Side-chain swaps in a nanobody against heat shock protein 70

The target is heat shock protein 70: MATEKAPAIGIDLGTANSCVGVFRNGEVEIIANDQGNRTTPNYVGFTDTKILIGESAKNQVAMNPNNTIFDVKRLIGRRFTDDNVQSDMKHWPFTVINQGGKPMLQVDYMGEKRTMAPGEISSMVLTKLKESAESHIGQKINNAVITVPAYFNDAQRQATKDAGMTAGLNILGIINDPTAAALRGT

The starting nanobody, numbered sequentially rather than by an antibody scheme, is: EVQLVESGGGVVQPGGSLRLSCAASGFTSIFSVMYWYRQAAGIERELIARISILGSADYVDSVKGRFTISRDNSENTMYLQMNSLRAEDTGLYYCAKSQYDEGTYGYVIIWGQGTLVTVSS

All structures, and all verdicts on whether binding rises, falls or holds, are computed rather than measured.

Step 1. Ser52, in the binder's CDR2 loop, hydrogen-bonds to target Glu131. Does the Ser52→Arg variant outperform the starting sequence?

Prediction: No, it underperforms badly. No reliable bound arrangement emerges, so its contacts are unknown. Arginine is probably too long for a site that suits a small hydroxyl group.

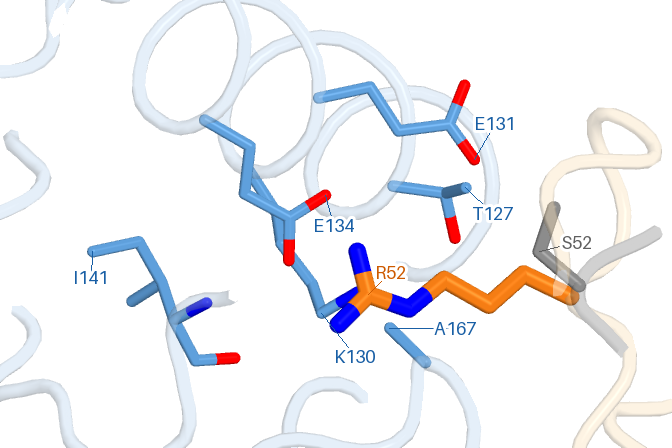
Ser52→Arg laid onto the earlier pose, with the old side chain gray, the new one orange, and target residues including Lys130 and Glu131 blue. These views use one predicted model apiece and draw its polar contacts as dashes; a bond that most other predictions lack is treated as absent in the text.

Step 2. Tyr100, in the binder's CDR3, rests against target Asp162. Does Tyr100→Ile hurt binding?

Prediction: No, it helps. Ile100 touches target Glu120 as well as Asp162, and binder Glu102 reaches target Met104. The compact, branched side chain seems to fit better than the ring. This variant becomes the parent sequence, the best design so far and the basis for comparison.

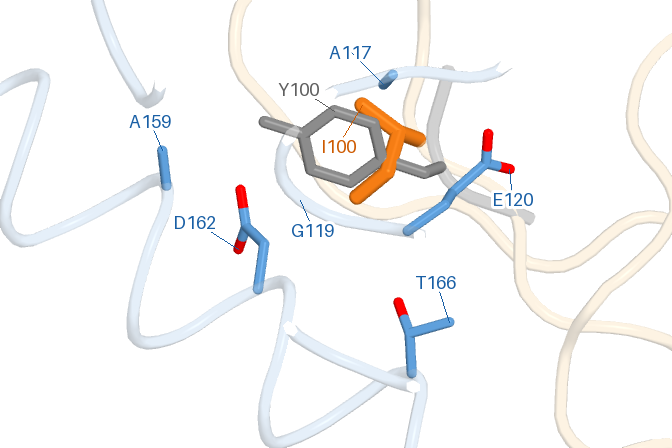
Tyr100→Ile among target residues including Ala117, Glu120 and Asp162.

Step 3. Binder Ser56, in CDR2, hydrogen-bonds to target Lys140. Is binding preserved with Ser56→Asn?

Prediction: Yes, essentially preserved. Asn56 instead touches and hydrogen-bonds to target Glu131, so one polar contact apparently pays for the other. The parent sequence keeps serine.

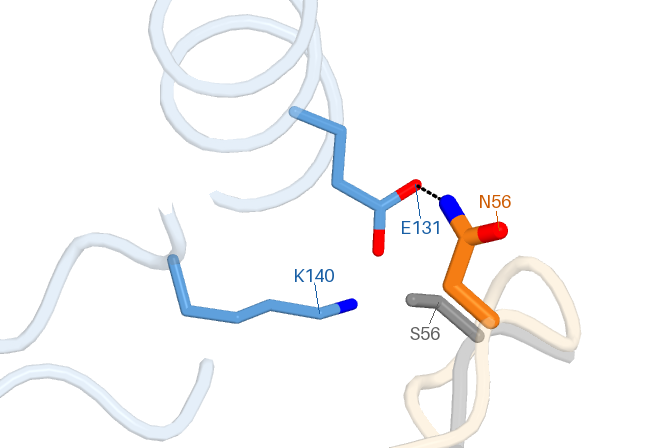
Ser56→Asn with target Glu131 and Lys140.

Step 4. Binder Thr28, in CDR1, lies against target Thr115. Would passing over Thr28→Tyr mean missing a better binder?

Prediction: No, it binds about the same. The tyrosine finds no lasting partner. Binder Ile53 gains contact with target Ser123 while binder Glu102 leaves target Met104, changes that may roughly cancel. Threonine stays.

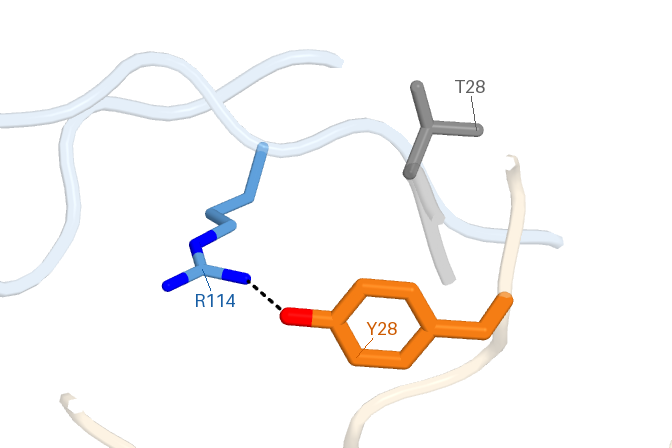
Thr28→Tyr near target Arg114, with the old binder laid onto the new pose.

Step 5. Binder Gly106, in CDR3, only grazes target Asp162. Is Gly106→Arg an improvement or a regression?

Prediction: A large improvement. Arg106 lies along target Gln158 and Asp162 and forms a salt bridge with the latter. Binder Tyr105 gains contact with target Ala117 and a hydrogen bond to the target's Pro103 backbone. The backbone of target Thr166 now bonds to binder Ser98 in place of Val33, and binder Leu54 leaves target Lys128. Pairing a long, positive side chain with the aspartate probably drives the gain. Arg106 joins the parent sequence.

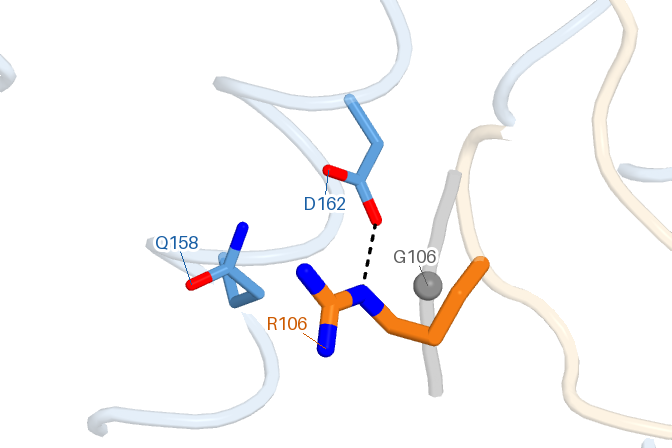
Gly106→Arg beside target Gln158 and Asp162.

Step 6. Binder Leu54, in CDR2, nestles against target Ile53, Thr127 and Glu131. Is Leu54→Glu expected to keep, gain or lose binding?

Prediction: Likely to lose binding. The glutamate still touches target Ile53 and makes a salt bridge with Lys128, but it gives up Thr127 and sits near the negative Glu131. Repulsion and reduced nonpolar contact plausibly outweigh the new ion pair.

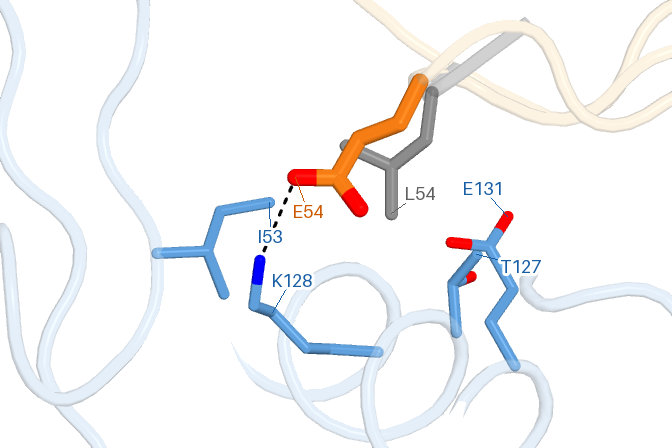
Leu54→Glu with target Ile53, Thr127, Lys128 and Glu131.

Step 7. Binder Tyr107, in CDR3, covers target Asp162, Met165 and Thr166, and its backbone hydrogen-bonds to Asp162. Does the Tyr107→Leu variant outperform the parent sequence?

Prediction: No, it falls far short. Leu107 retains only Met165. Binder Ser98 loses its hydrogen bond to target Thr166, and binder Ile100 parts from target Ala117 and Glu120. The broad ring may both cover this helix and brace the loop.

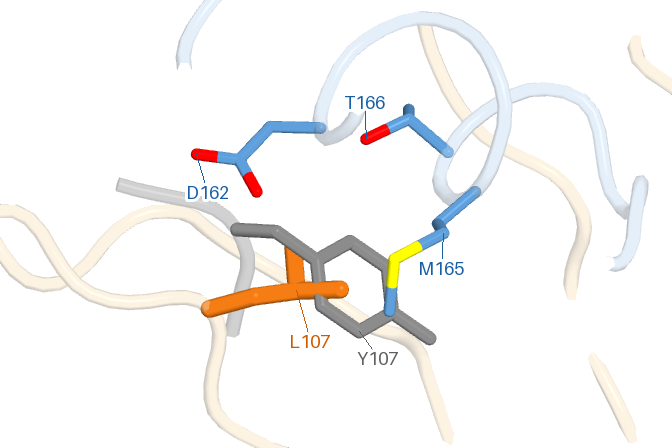
Tyr107→Leu against target Asp162, Met165 and Thr166.

Step 8. Binder Gln99, in CDR3, makes only glancing contact with target Glu120 and Thr166. Does Gln99→Gly hurt binding?

Prediction: No, it helps. Glycine touches the same pair just as lightly, but binder Ile30, Leu54 and Ser98 now settle against target Arg114, Lys128 and Thr166, respectively. Removing the side chain may give the loop room or flexibility to seat better. Gly99 is carried forward.

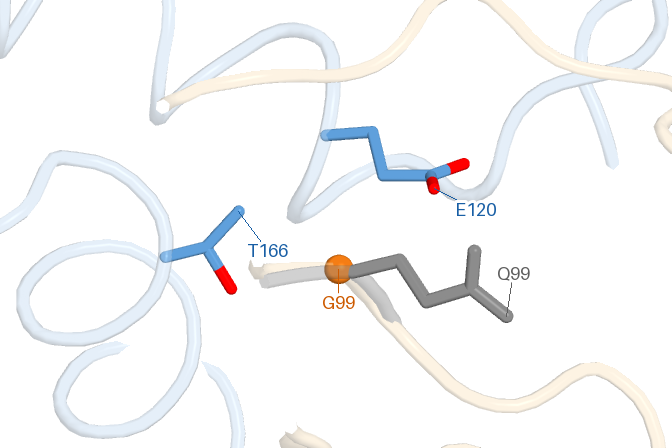
Gln99→Gly near target Glu120 and Thr166.

Step 9. Binder Gly99 now skims target Glu120 and Thr166. Is binding preserved with Gly99→Tyr?

Prediction: No, it is greatly reduced. Tyr99 makes no consistent contact with the target. Binder Ser29 and Phe31 gain contacts, but binder Ile30 loses target Met116, binder Leu54 loses target Lys128, and binder Ser98 loses its hydrogen bond to target Thr166. The ring's bulk probably disturbs how the loops sit.

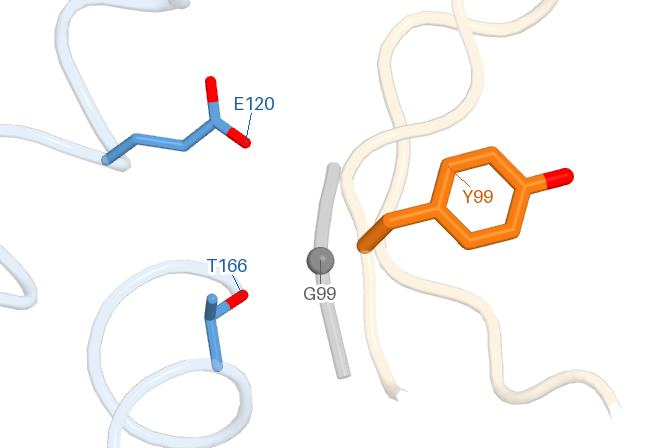
Gly99→Tyr near target Glu120 and Thr166.

Step 10. Methionine offers a more flexible side chain at the same binder position, where glycine brushes target Glu120 and Thr166. Would dropping Gly99→Met mean missing a better binder?

Prediction: No, binding declines. Met99 scarcely reaches Thr166, binder Ser98 no longer rests on that threonine, and CDR1 contacts rearrange. With glutamine, tyrosine and methionine all trailing glycine, the position appears to favor minimal bulk.

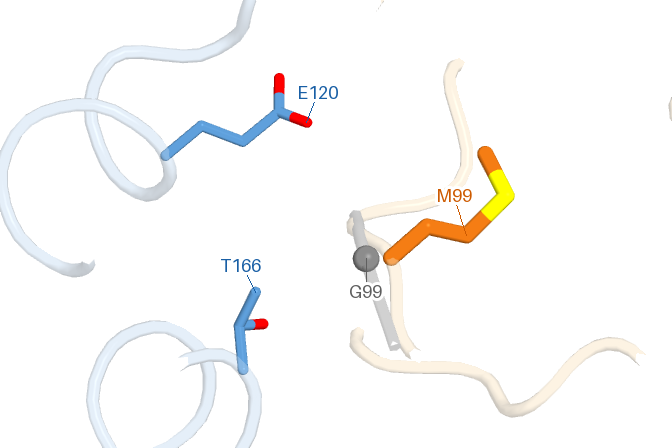
Gly99→Met near target Glu120 and Thr166.

Step 11. Binder Asp58, in CDR2, leans on target Lys140. Is Asp58→Phe an improvement or a regression?

Prediction: A regression. Phe58 still touches Lys140 but cannot complement its positive charge, which may be the cost. Farther away, binder Ile30 and Ile53 lose contacts while Phe31 gains some.

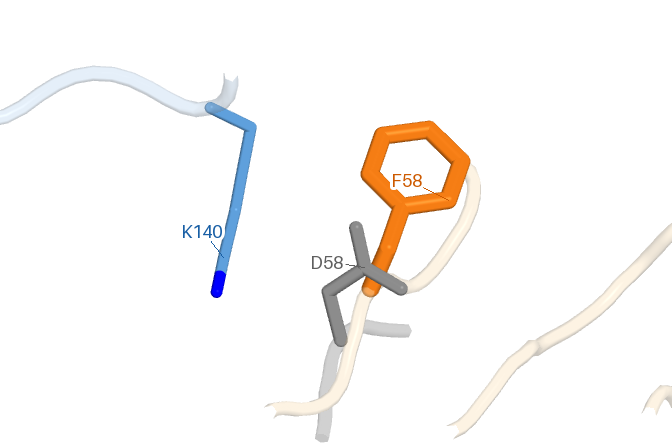
Asp58→Phe beside target Lys140.

Step 12. Binder Ile100 fits against target Ala117, Glu120 and Asp162. Should Ile100→His be expected to keep, gain or lose binding?

Prediction: Likely to lose a great deal. His100 makes only faint contact with target Glu120 and Thr166, and the hydrogen bond from binder Ser98 to Thr166 disappears. A flat, polar ring seems unable to fill the space as isoleucine does.

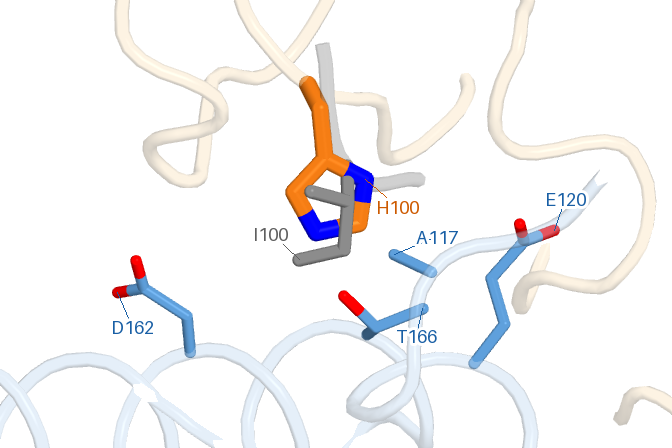
Ile100→His with target Ala117, Glu120, Asp162 and Thr166.

Step 13. Binder Ile30, in CDR1, sits among target Phe46, Ile51, Tyr109, Arg114 and Met116. Does the Ile30→Thr variant outperform the parent sequence?

Prediction: No, it underperforms. Thr30 keeps only a marginal contact with Arg114. Threonine is branched like isoleucine, but it is probably too short and polar for this largely hydrophobic patch.

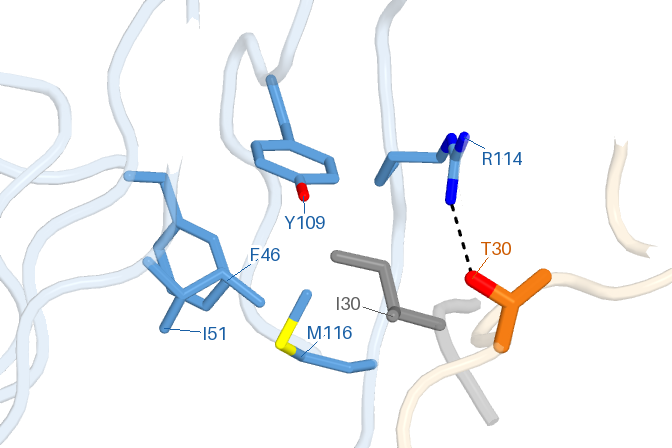
Ile30→Thr with target Phe46, Ile51, Tyr109, Arg114 and Met116.

Step 14. Binder Tyr107 still spans target Asp162, Met165 and Thr166. Does Tyr107→Lys hurt binding?

Prediction: Yes, severely. Lys107 touches Asp162 and Met165 but loses Thr166 and the backbone hydrogen bond to Asp162, and the binder shifts on the target. As with leucine, the missing ring is the likely problem, and a positive charge near the aspartate does not make up for it.

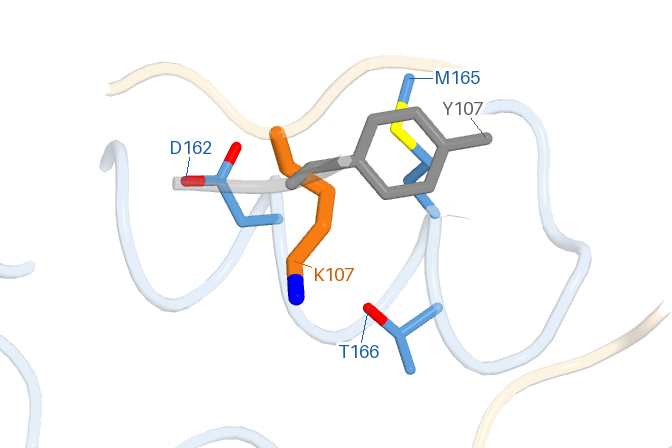
Tyr107→Lys against target Asp162, Met165 and Thr166.

Step 15. Binder Glu102, in CDR3, just reaches target Gln99. Is binding preserved with Glu102→Ser?

Prediction: Yes, it is essentially unchanged. Ser102 hydrogen-bonds to that glutamine, and binder Thr28 and Ser29 gain hydrogen bonds too, while binder Ile30 and Ser98 lose packing. The gains and losses appear to balance, and the parent sequence keeps glutamate.

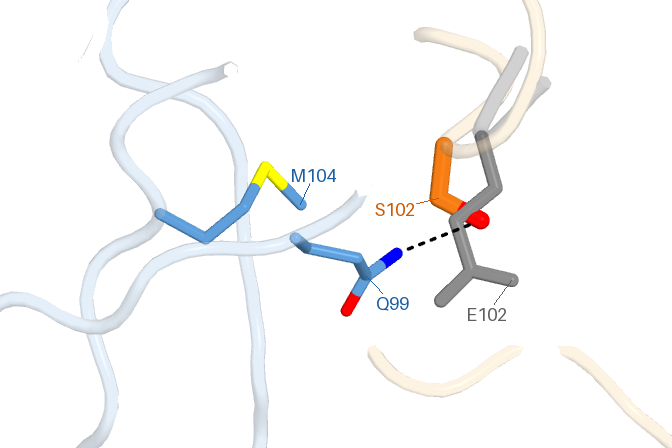
Glu102→Ser near target Gln99 and Met104.

Step 16. Binder Ile100 remains in contact with target Ala117, Glu120 and Asp162. Would setting aside Ile100→Leu mean missing a better binder?

Prediction: No, binding weakens. Leu100 keeps Glu120 and Asp162 but trades Ala117 for target Gly119, and binder Tyr107 loses its backbone hydrogen bond to Asp162. Since the two side chains are isomers, the position of the branch probably matters here.

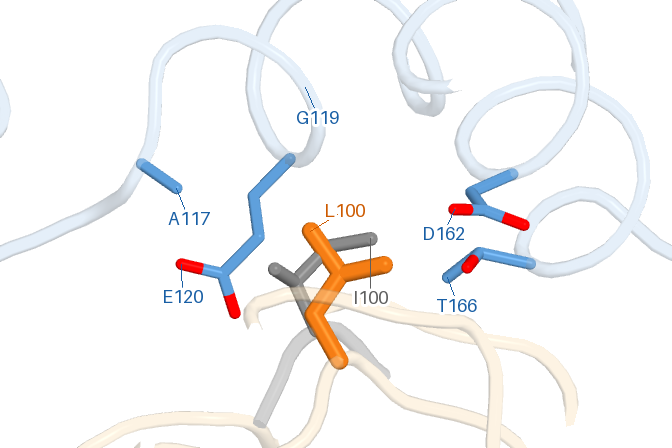
Ile100→Leu among target residues including Ala117, Gly119, Glu120 and Asp162.

Step 17. The binder's own Ile53, in CDR2, presses against target Ile51 and Met124. Is Ile53→Ser expected to keep, gain or lose binding?

Prediction: Likely to lose binding. Ser53 leaves both partners and merely brushes target Thr127. Binder Phe31 picks up Ile51 and Met124, but binder Ile30 loses target Arg114 and Met116. A small polar group presumably covers this nonpolar surface poorly.

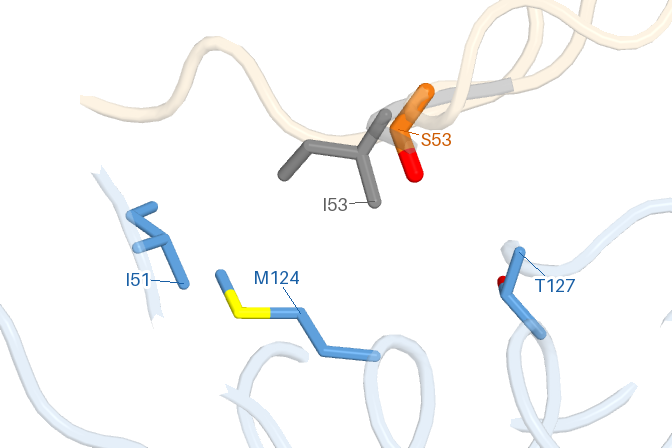
Ile53→Ser with target Ile51, Met124 and Thr127.

The best design overall comes from step 8 and carries Gln99→Gly/Tyr100→Ile/Gly106→Arg. It is predicted to bind far better than the start, with a confidently modelled interface.

Its sequence is: EVQLVESGGGVVQPGGSLRLSCAASGFTSIFSVMYWYRQAAGIERELIARISILGSADYVDSVKGRFTISRDNSENTMYLQMNSLRAEDTGLYYCAKSGIDEGTYRYVIIWGQGTLVTVSS

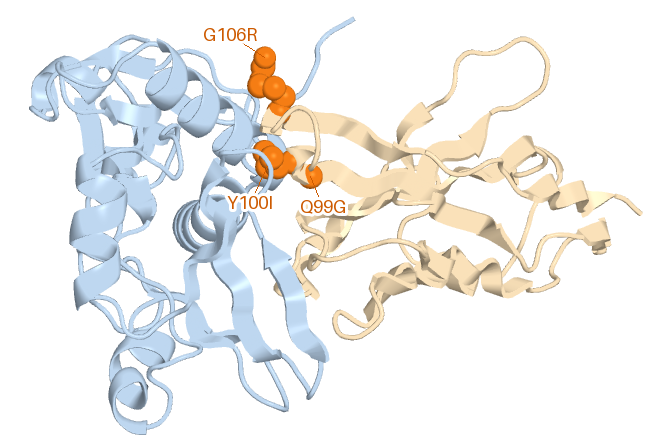
The final complex, with the target pale blue, the binder pale orange and the side chains that differ from the start as orange spheres.

Against this target, the predictions favor a CDR3 fitted to the helix bearing Asp162, Met165 and Thr166. In the binder, that means arginine at 106 for the salt bridge, tyrosine at 107 for broad coverage, isoleucine at 100 for its shape, and glycine at 99, apparently for room. They also favor hydrophobic side chains at binder positions 30, 53 and 54, a small hydrogen-bonding serine at 52 facing target Glu131, and aspartate at 58 beside target Lys140. Binder positions 28, 56 and 102 each tolerate the one swap tried.

The predictions argue against bulk at binder positions 52 and 99, small polar groups on the hydrophobic patches, and giving up the ring at 107. They also discourage adding a charge where a like charge lies close by, even when a salt bridge comes with it.